Designing a minibinder against glycine cleavage system protein H

A lysine sits in a short loop between two strands of our target, glycine cleavage system protein H from Enterobacterales. Around it lie a strand rich in valine, some acidic residues and a patch of aromatic side chains.

The target sequence is: MKTKVMKFTPYFEWVNHYYQAQYRVGITEFAQQTLGEIVYLELPQPGSLVKKDEPCGFVESRKSVVDILAPLSGVIVAENRSLIMNPKQINQSPYEEGWLFTIETDDTQQWNSLLESEPHLENGRGIQND

We start from this 63-residue minibinder: ELVEIMLKLIEEFEKRFREYMSEERLEAIVKRFREMVEQGNPKEFFQLFYFQYIQAEAKVKNQ

Predicted complex (target, then binder):
């Protein structure tokens, strides 16, 4: 059952091909560490249309507020309602239980255009490691 | 000096993104940046600044 393919946006979001034409979206380990404890969020509602690279929600941490940018254009088919009561799931399990929402789309060009790995953080990684 | 560099970066962020987010949100982000400078947290400052800059640039490109 290890057939999930994870891709990324330049904006520290991950995208998993979840089920047929559905893609699950969240923020990366780097994003949740950088933001710190998530205390509030607003997610796009099921049925909403979203457009790639446009804001569709936001997360608020103790350090800042940032928009969630849609990684693909499509229709929202699910949101992670458990985050309403427990936004810290994003910090605790960003790639699993901390998923944000699911987009349905058949735009394979947009999917193919996503990054295969997180943006190289040469400045950040080099500074942190050295 | 790192402090001077951080303060200049905050000023540049404020100038560049004033037209692309609400005054309230920009002020909150800038306030947090300034607090990090006062606390002497340069590593955390540069990491959050990078994150915020990349995110804010998306708004410029979408305009």
């Amino acid at each position: 059952m290890k057939t999930k393919v994870m891709k990324f946006t330049p904006y520290f979001e991950w995208v998993n091909h979840y089920y047929q034409a559905q893609y699950r979206v969240g923020i990366t380990e780097f994003a949740q560490q950088t933001l710190g404890e998530i205390v509030y969020l607003e997610l796009p509602q099921p049925g909403s249309l979203v457009k790639k690279d446009e804001p569709c929600g936001f997360v608020e941490s103790r350090k800042s507020v940032v928009d969630i940018l849609a990684p693909l254009s499509g229709v929202i088919v699910a949101e992670n309602r458990s985050l309403i009561m427990n936004p810290k799931q994003i910090n605790q399990s960003p790639y699993e239980e901390g998923w944000l929402f699911t987009i349905e789309t058949d735009d394979t060009q947009q999917w193919n255009s996503l990054l295969e790995s997180e943006p190289h953080l040469e400045n950040g990684r080099g500074i942190q490691n050295d | 000096e790192l402090v001077e560099i951080m303060l200049k970066l905050i000023e540049e962020f404020e100038k560049r993104f004033r037209e692309y987010m609400s005054e309230e949100r920009l002020e909150a982000i800038v306030k947090r940046f300034r607090e990090m400078v006062e606390q002497g947290n340069p590593k955390e400052f540069f990491q959050l600044f990078y994150f915020q800059y990349i995110q804010a640039e998306a708004k410029v490109k979408n305009q």

That lysine is target K63. The binder's second helix lies against it and the following strand, while its third helix crosses target Y11, F12 and F30. Every structure and every verdict on binding here is computed rather than measured.

Our first mutant is L48A/I54V, both on the third helix, and predicted binding is impaired. In the starting design, binder L48 grazes target T34, K63 and S64, and I54 rests on target Y11 and F12. The mutant cannot be placed reliably, so contacts offer no explanation. The start remains our working design.

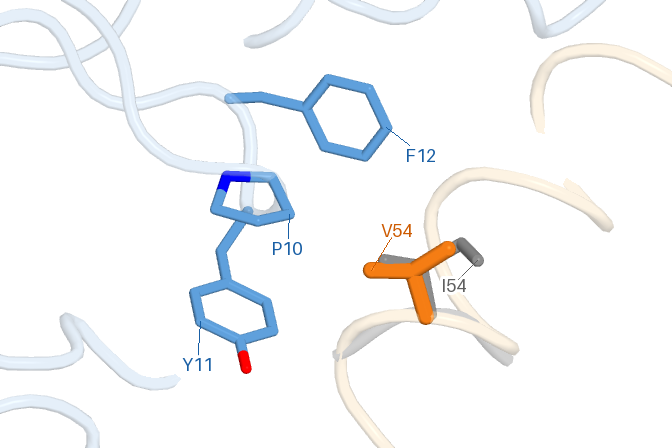
I54V beside target P10, Y11 and F12, with the old side chain gray, the new one orange and target residues blue. Dashes in these pictures mark polar contacts in a single prediction; some don't hold up in repeat predictions, and the text doesn't count them.

With A28K/R32K, on the second helix, the binder likely ranks above the working design. Where A28 has no lasting contact, K28 reaches target V65 and forms a salt bridge with target E60. Binder K32 stays against target K63 and adds a hydrogen bond to the backbone of target R62. Either substitution could be responsible, and both carry forward.

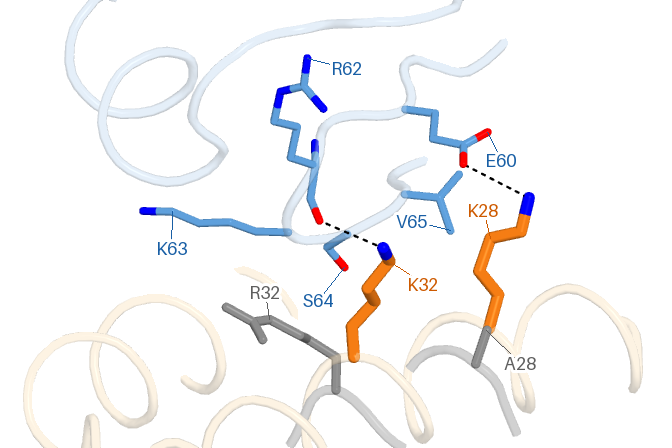
A28K/R32K with target E60, R62, K63 and V65.

The Q52T/N62K mutant, on the third helix, is predicted to bind far less strongly. Binder Q52 normally hydrogen-bonds to target S64 and the V65 backbone, and N62 to the backbone of target D53. Those bonds may be lost, but no trustworthy structure emerges to confirm it.

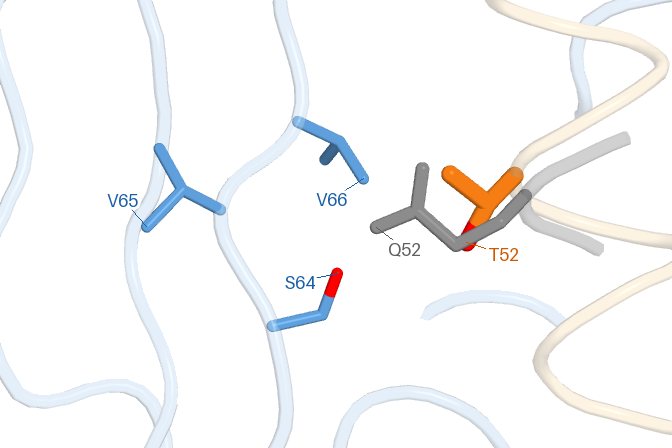
Q52T with target S64, V65 and V66.

As far as modelled binding goes, F51L/Q52H on the same helix is detrimental. Binder F51 nestles among target F12, F30, A31, T34, L35 and V66, and the smaller leucine misses F30 and L35. Histidine keeps the bond to target S64 but loses the one to V65. Either loss could matter.

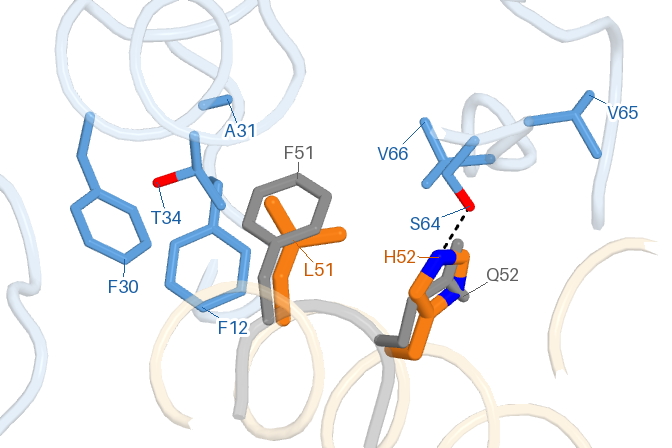
F51L/Q52H with target F12, F30, T34, S64 and V65.

Predicted binding under E44L/I54Y, again on the third helix, is severely impaired. Leucine still touches target K63 but cannot replace glutamate's salt bridge. Tyrosine leaves target F12 for P10 and H120, and binder Q47 loses target F30 and T34, perhaps because the bulky ring shifts the helix.

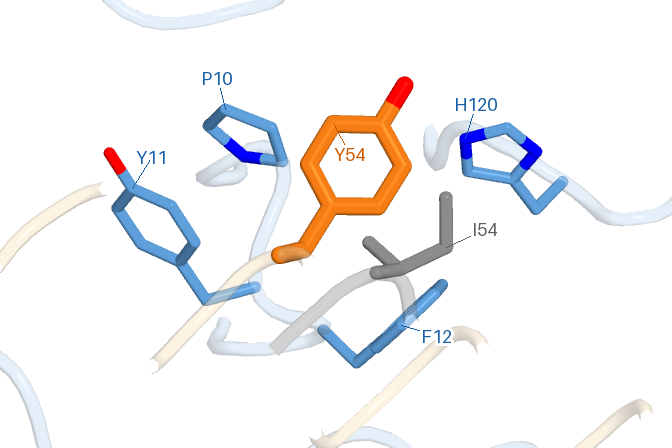
I54Y with target P10, Y11, F12 and H120.

With K28A/F51I, spanning both helices, the binder likely ranks below the working design. Alanine gives up target E60 and V65, while isoleucine holds target F12, F30 and T34 but loses A31, L35 and V66. Both side chains shrink, so we cannot apportion the cost.

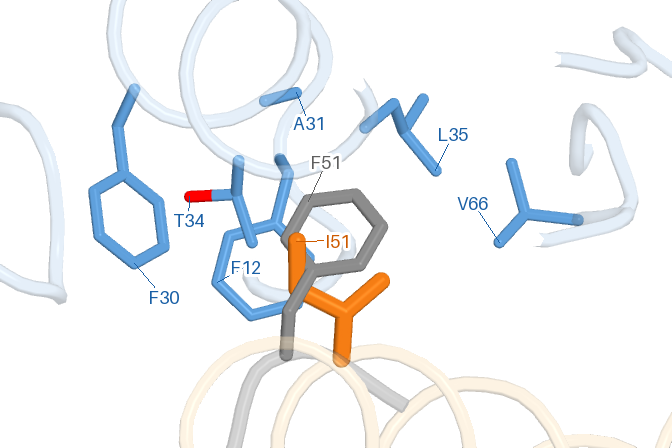
F51I with target F12, F30, A31, T34, L35 and V66.

The L48A mutant, this time alone, is expected to bind less strongly. In the working design, this leucine lies against target T34, K63 and S64, whereas alanine only brushes the last two. Binder Q47 and Q52 also lose their hydrogen bonds to target T34 and S64, suggesting that leucine helps seat its neighbours.

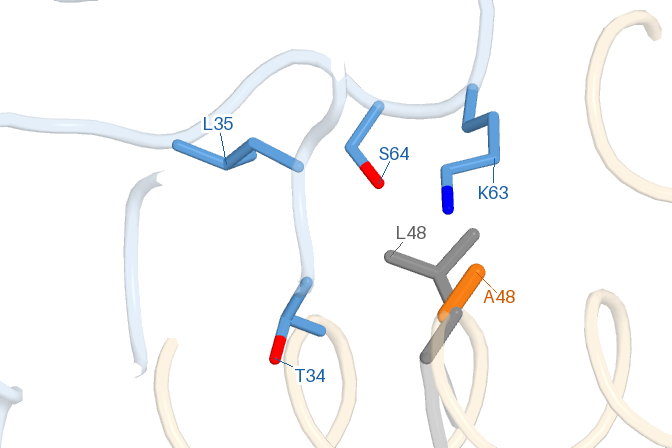
L48A with target T34, K63 and S64.

For predicted binding, E23K/K28L on the second helix is beneficial. Binder position 23 makes no consistent contact either way. Leucine at 28 keeps target V65 and surrenders the salt bridge to target E60. A nonpolar partner may suit that valine, but the contacts do not really explain the gain. Both substitutions join the working design.

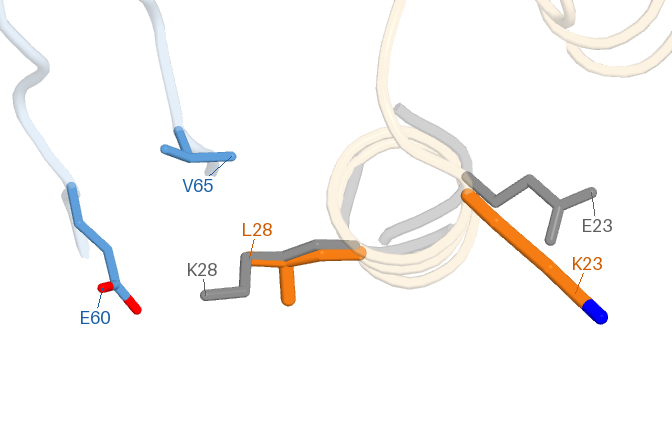
E23K/K28L with target E60 and V65.

Modelled binding under Q55I, on the third helix, is improved. In the working design, glutamine only skims target Y11, V66, D67 and L69. Isoleucine settles onto target F12 and V66, probably extending the hydrophobic cluster around binder F51. Here one substitution earns the credit, and we keep it.

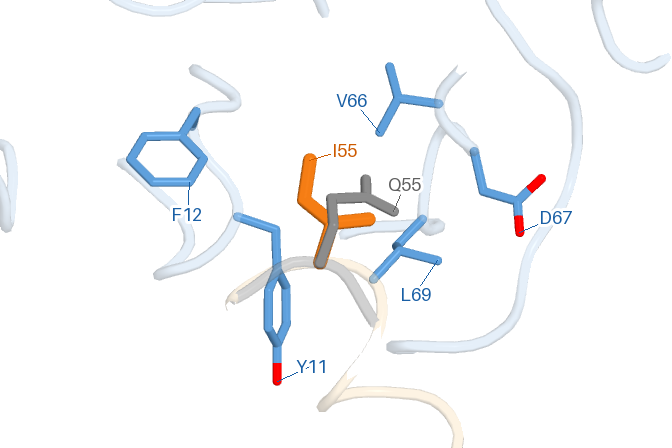
Q55I with target Y11, F12, V66, D67 and L69.

With K32D/Q52Y, the binder likely ranks far below the working design. Aspartate cannot donate lysine's hydrogen bond to the backbone of target R62. Tyrosine still bonds to target S64 but misses the V65 backbone, and binder E44 loses its salt bridge to target K63. Several polar links around the loop thus disappear together.

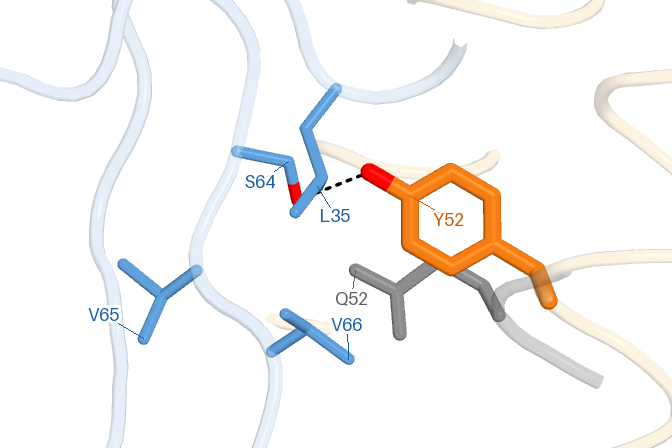
Q52Y with target L35, S64, V65 and V66.

The K32D/F51Y mutant is predicted to bind less strongly. Aspartate again loses the bond to target R62, and tyrosine keeps all of phenylalanine's partners except target F30. Its hydroxyl may fit poorly in this largely nonpolar pocket, though the charge reversal at binder position 32 could account for the result.

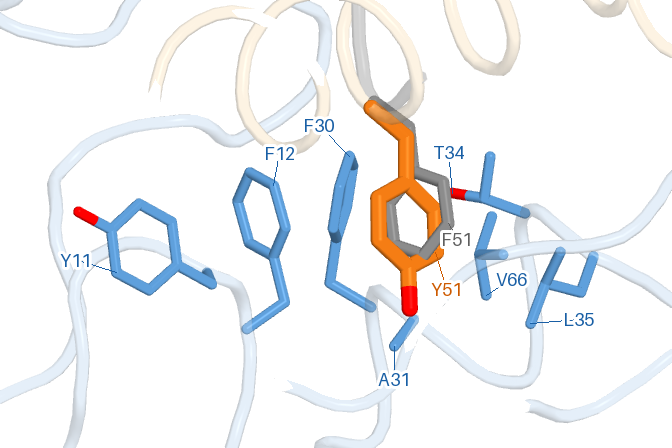
F51Y with target F12, F30, T34, L35 and V66.

As far as computed binding goes, L28K/Q47I is about neutral. Lysine restores the salt bridge to target E60. On the third helix, isoleucine keeps target F30 but drops glutamine's contact and hydrogen bond with target T34. The effects may cancel or both be small, and the working design stays as it is.

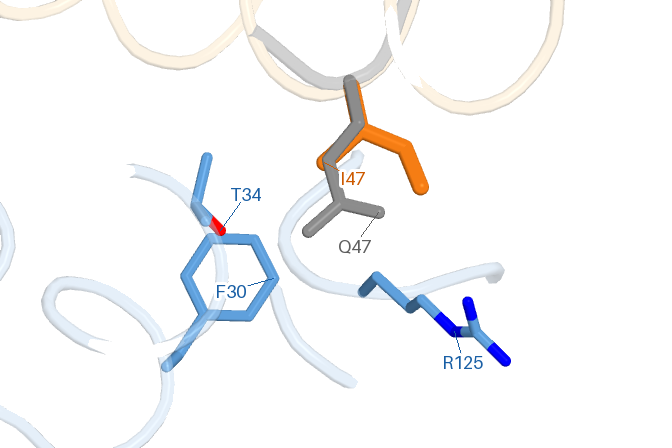
Q47I with target F30, T34 and R125.

Predicted binding under K32Q is greatly impaired. Glutamine still touches target K63 and even gains a hydrogen bond to target S64, but the bond to the R62 backbone is gone. Taken with the aspartate mutants, this suggests that the backbone bond, the positive charge or both matter here.

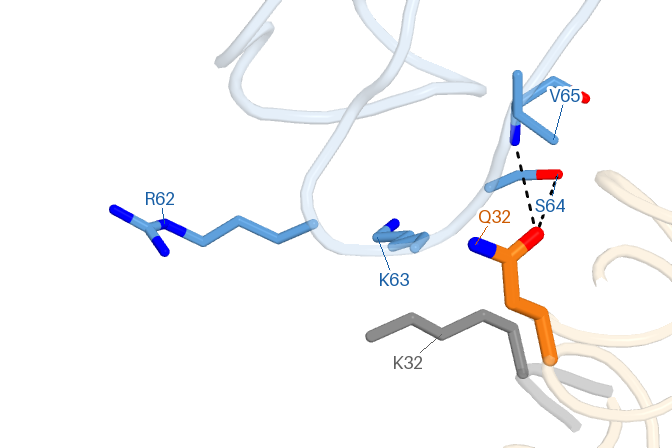
K32Q with target R62, K63 and S64.

With R25E, on the second helix, the binder likely ranks far below the working design. Arginine lies on target V65 and pairs with target D67. Glutamate loses both interactions and puts a negative charge beside that aspartate, so attraction presumably becomes repulsion.

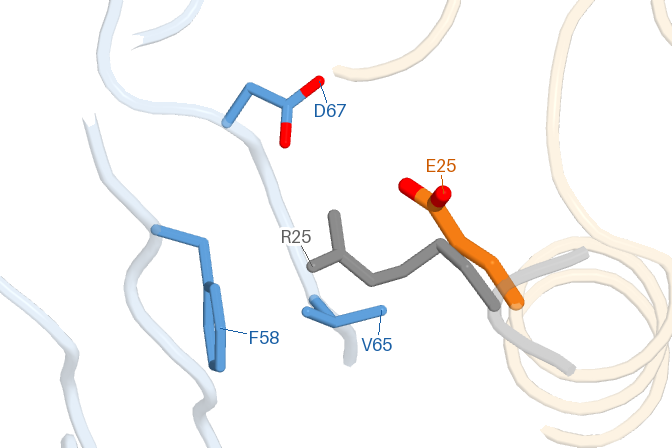
R25E with target F58, V65 and D67.

The F51Q mutant is expected to bind less strongly. Of the pocket that phenylalanine fills, glutamine reaches only target F12 and T34, and binder Q47 loses its hold on target F30 and T34. A flexible amide seems a poor stand-in for a broad nonpolar ring.

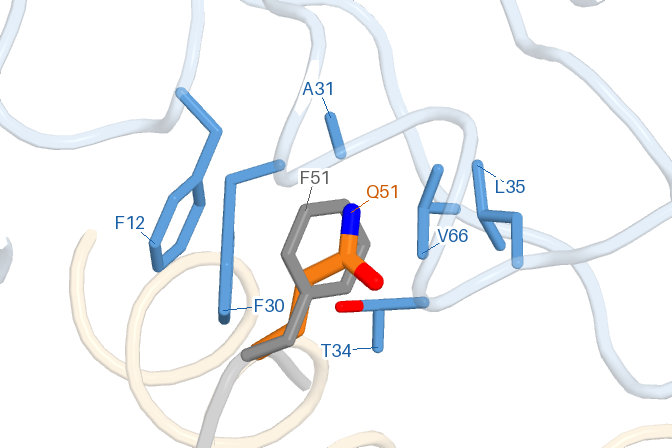
F51Q with target F12, F30, A31, T34, L35 and V66.

For modelled binding, Q47L/A58F on the third helix is detrimental. Leucine touches target F30 and T34 but cannot make glutamine's hydrogen bond. Phenylalanine extends alanine's contact with target Y11 to P10, D53 and L69, yet binder I54 loses Y11 and binder L48 loses T34. The extra bulk may disturb existing packing, though neither substitution is isolated.

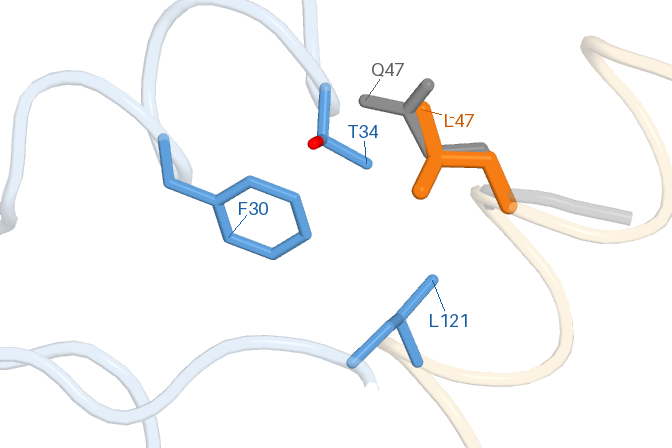
Q47L with target F30, T34 and L121.

The best design overall carries E23K/A28L/R32K/Q55I relative to the start. It is predicted to bind far better, and its interface is modelled with confidence.

Its sequence is: ELVEIMLKLIEEFEKRFREYMSKERLELIVKKFREMVEQGNPKEFFQLFYFQYIIAEAKVKNQ

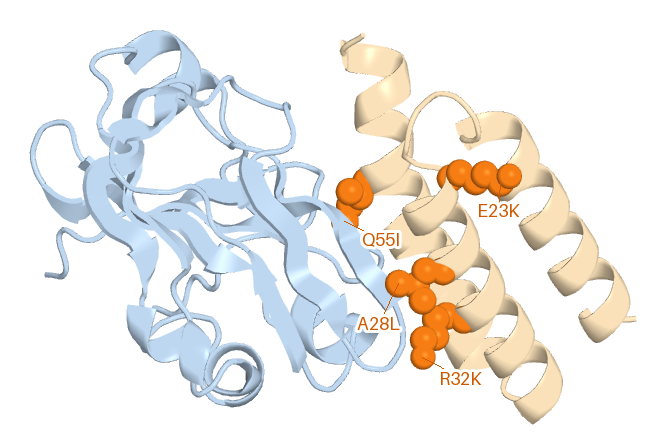
The final complex, with the target pale blue, the binder pale orange and the side chains of E23K/A28L/R32K/Q55I as orange spheres.

So what does this target want? The predictions favor a hydrophobic centre on the binder's third helix: phenylalanine at 51 in the pocket lined by target F12, F30 and V66, isoleucine at 55 beside it, and leucine at 48 against target T34, K63 and S64. On the second helix, they favor arginine at 25 facing target D67 and lysine at 32 reaching the backbone of target R62.

With evidence only from paired substitutions, they also favor a side chain at binder position 28 long enough to reach target V65, isoleucine at 54 over target Y11 and F12, and a polar rim, in which binder E44, Q47, Q52 and N62 engage target K63, T34, S64 and D53 respectively.

They disfavor an acid at binder position 25, losing the positive charge at 32, trimming L48, and smaller or more polar replacements for F51. Larger aromatic residues at 52, 54 and 58 appear only in lower-ranked double mutants, so treat them with caution, even when they bring new contacts.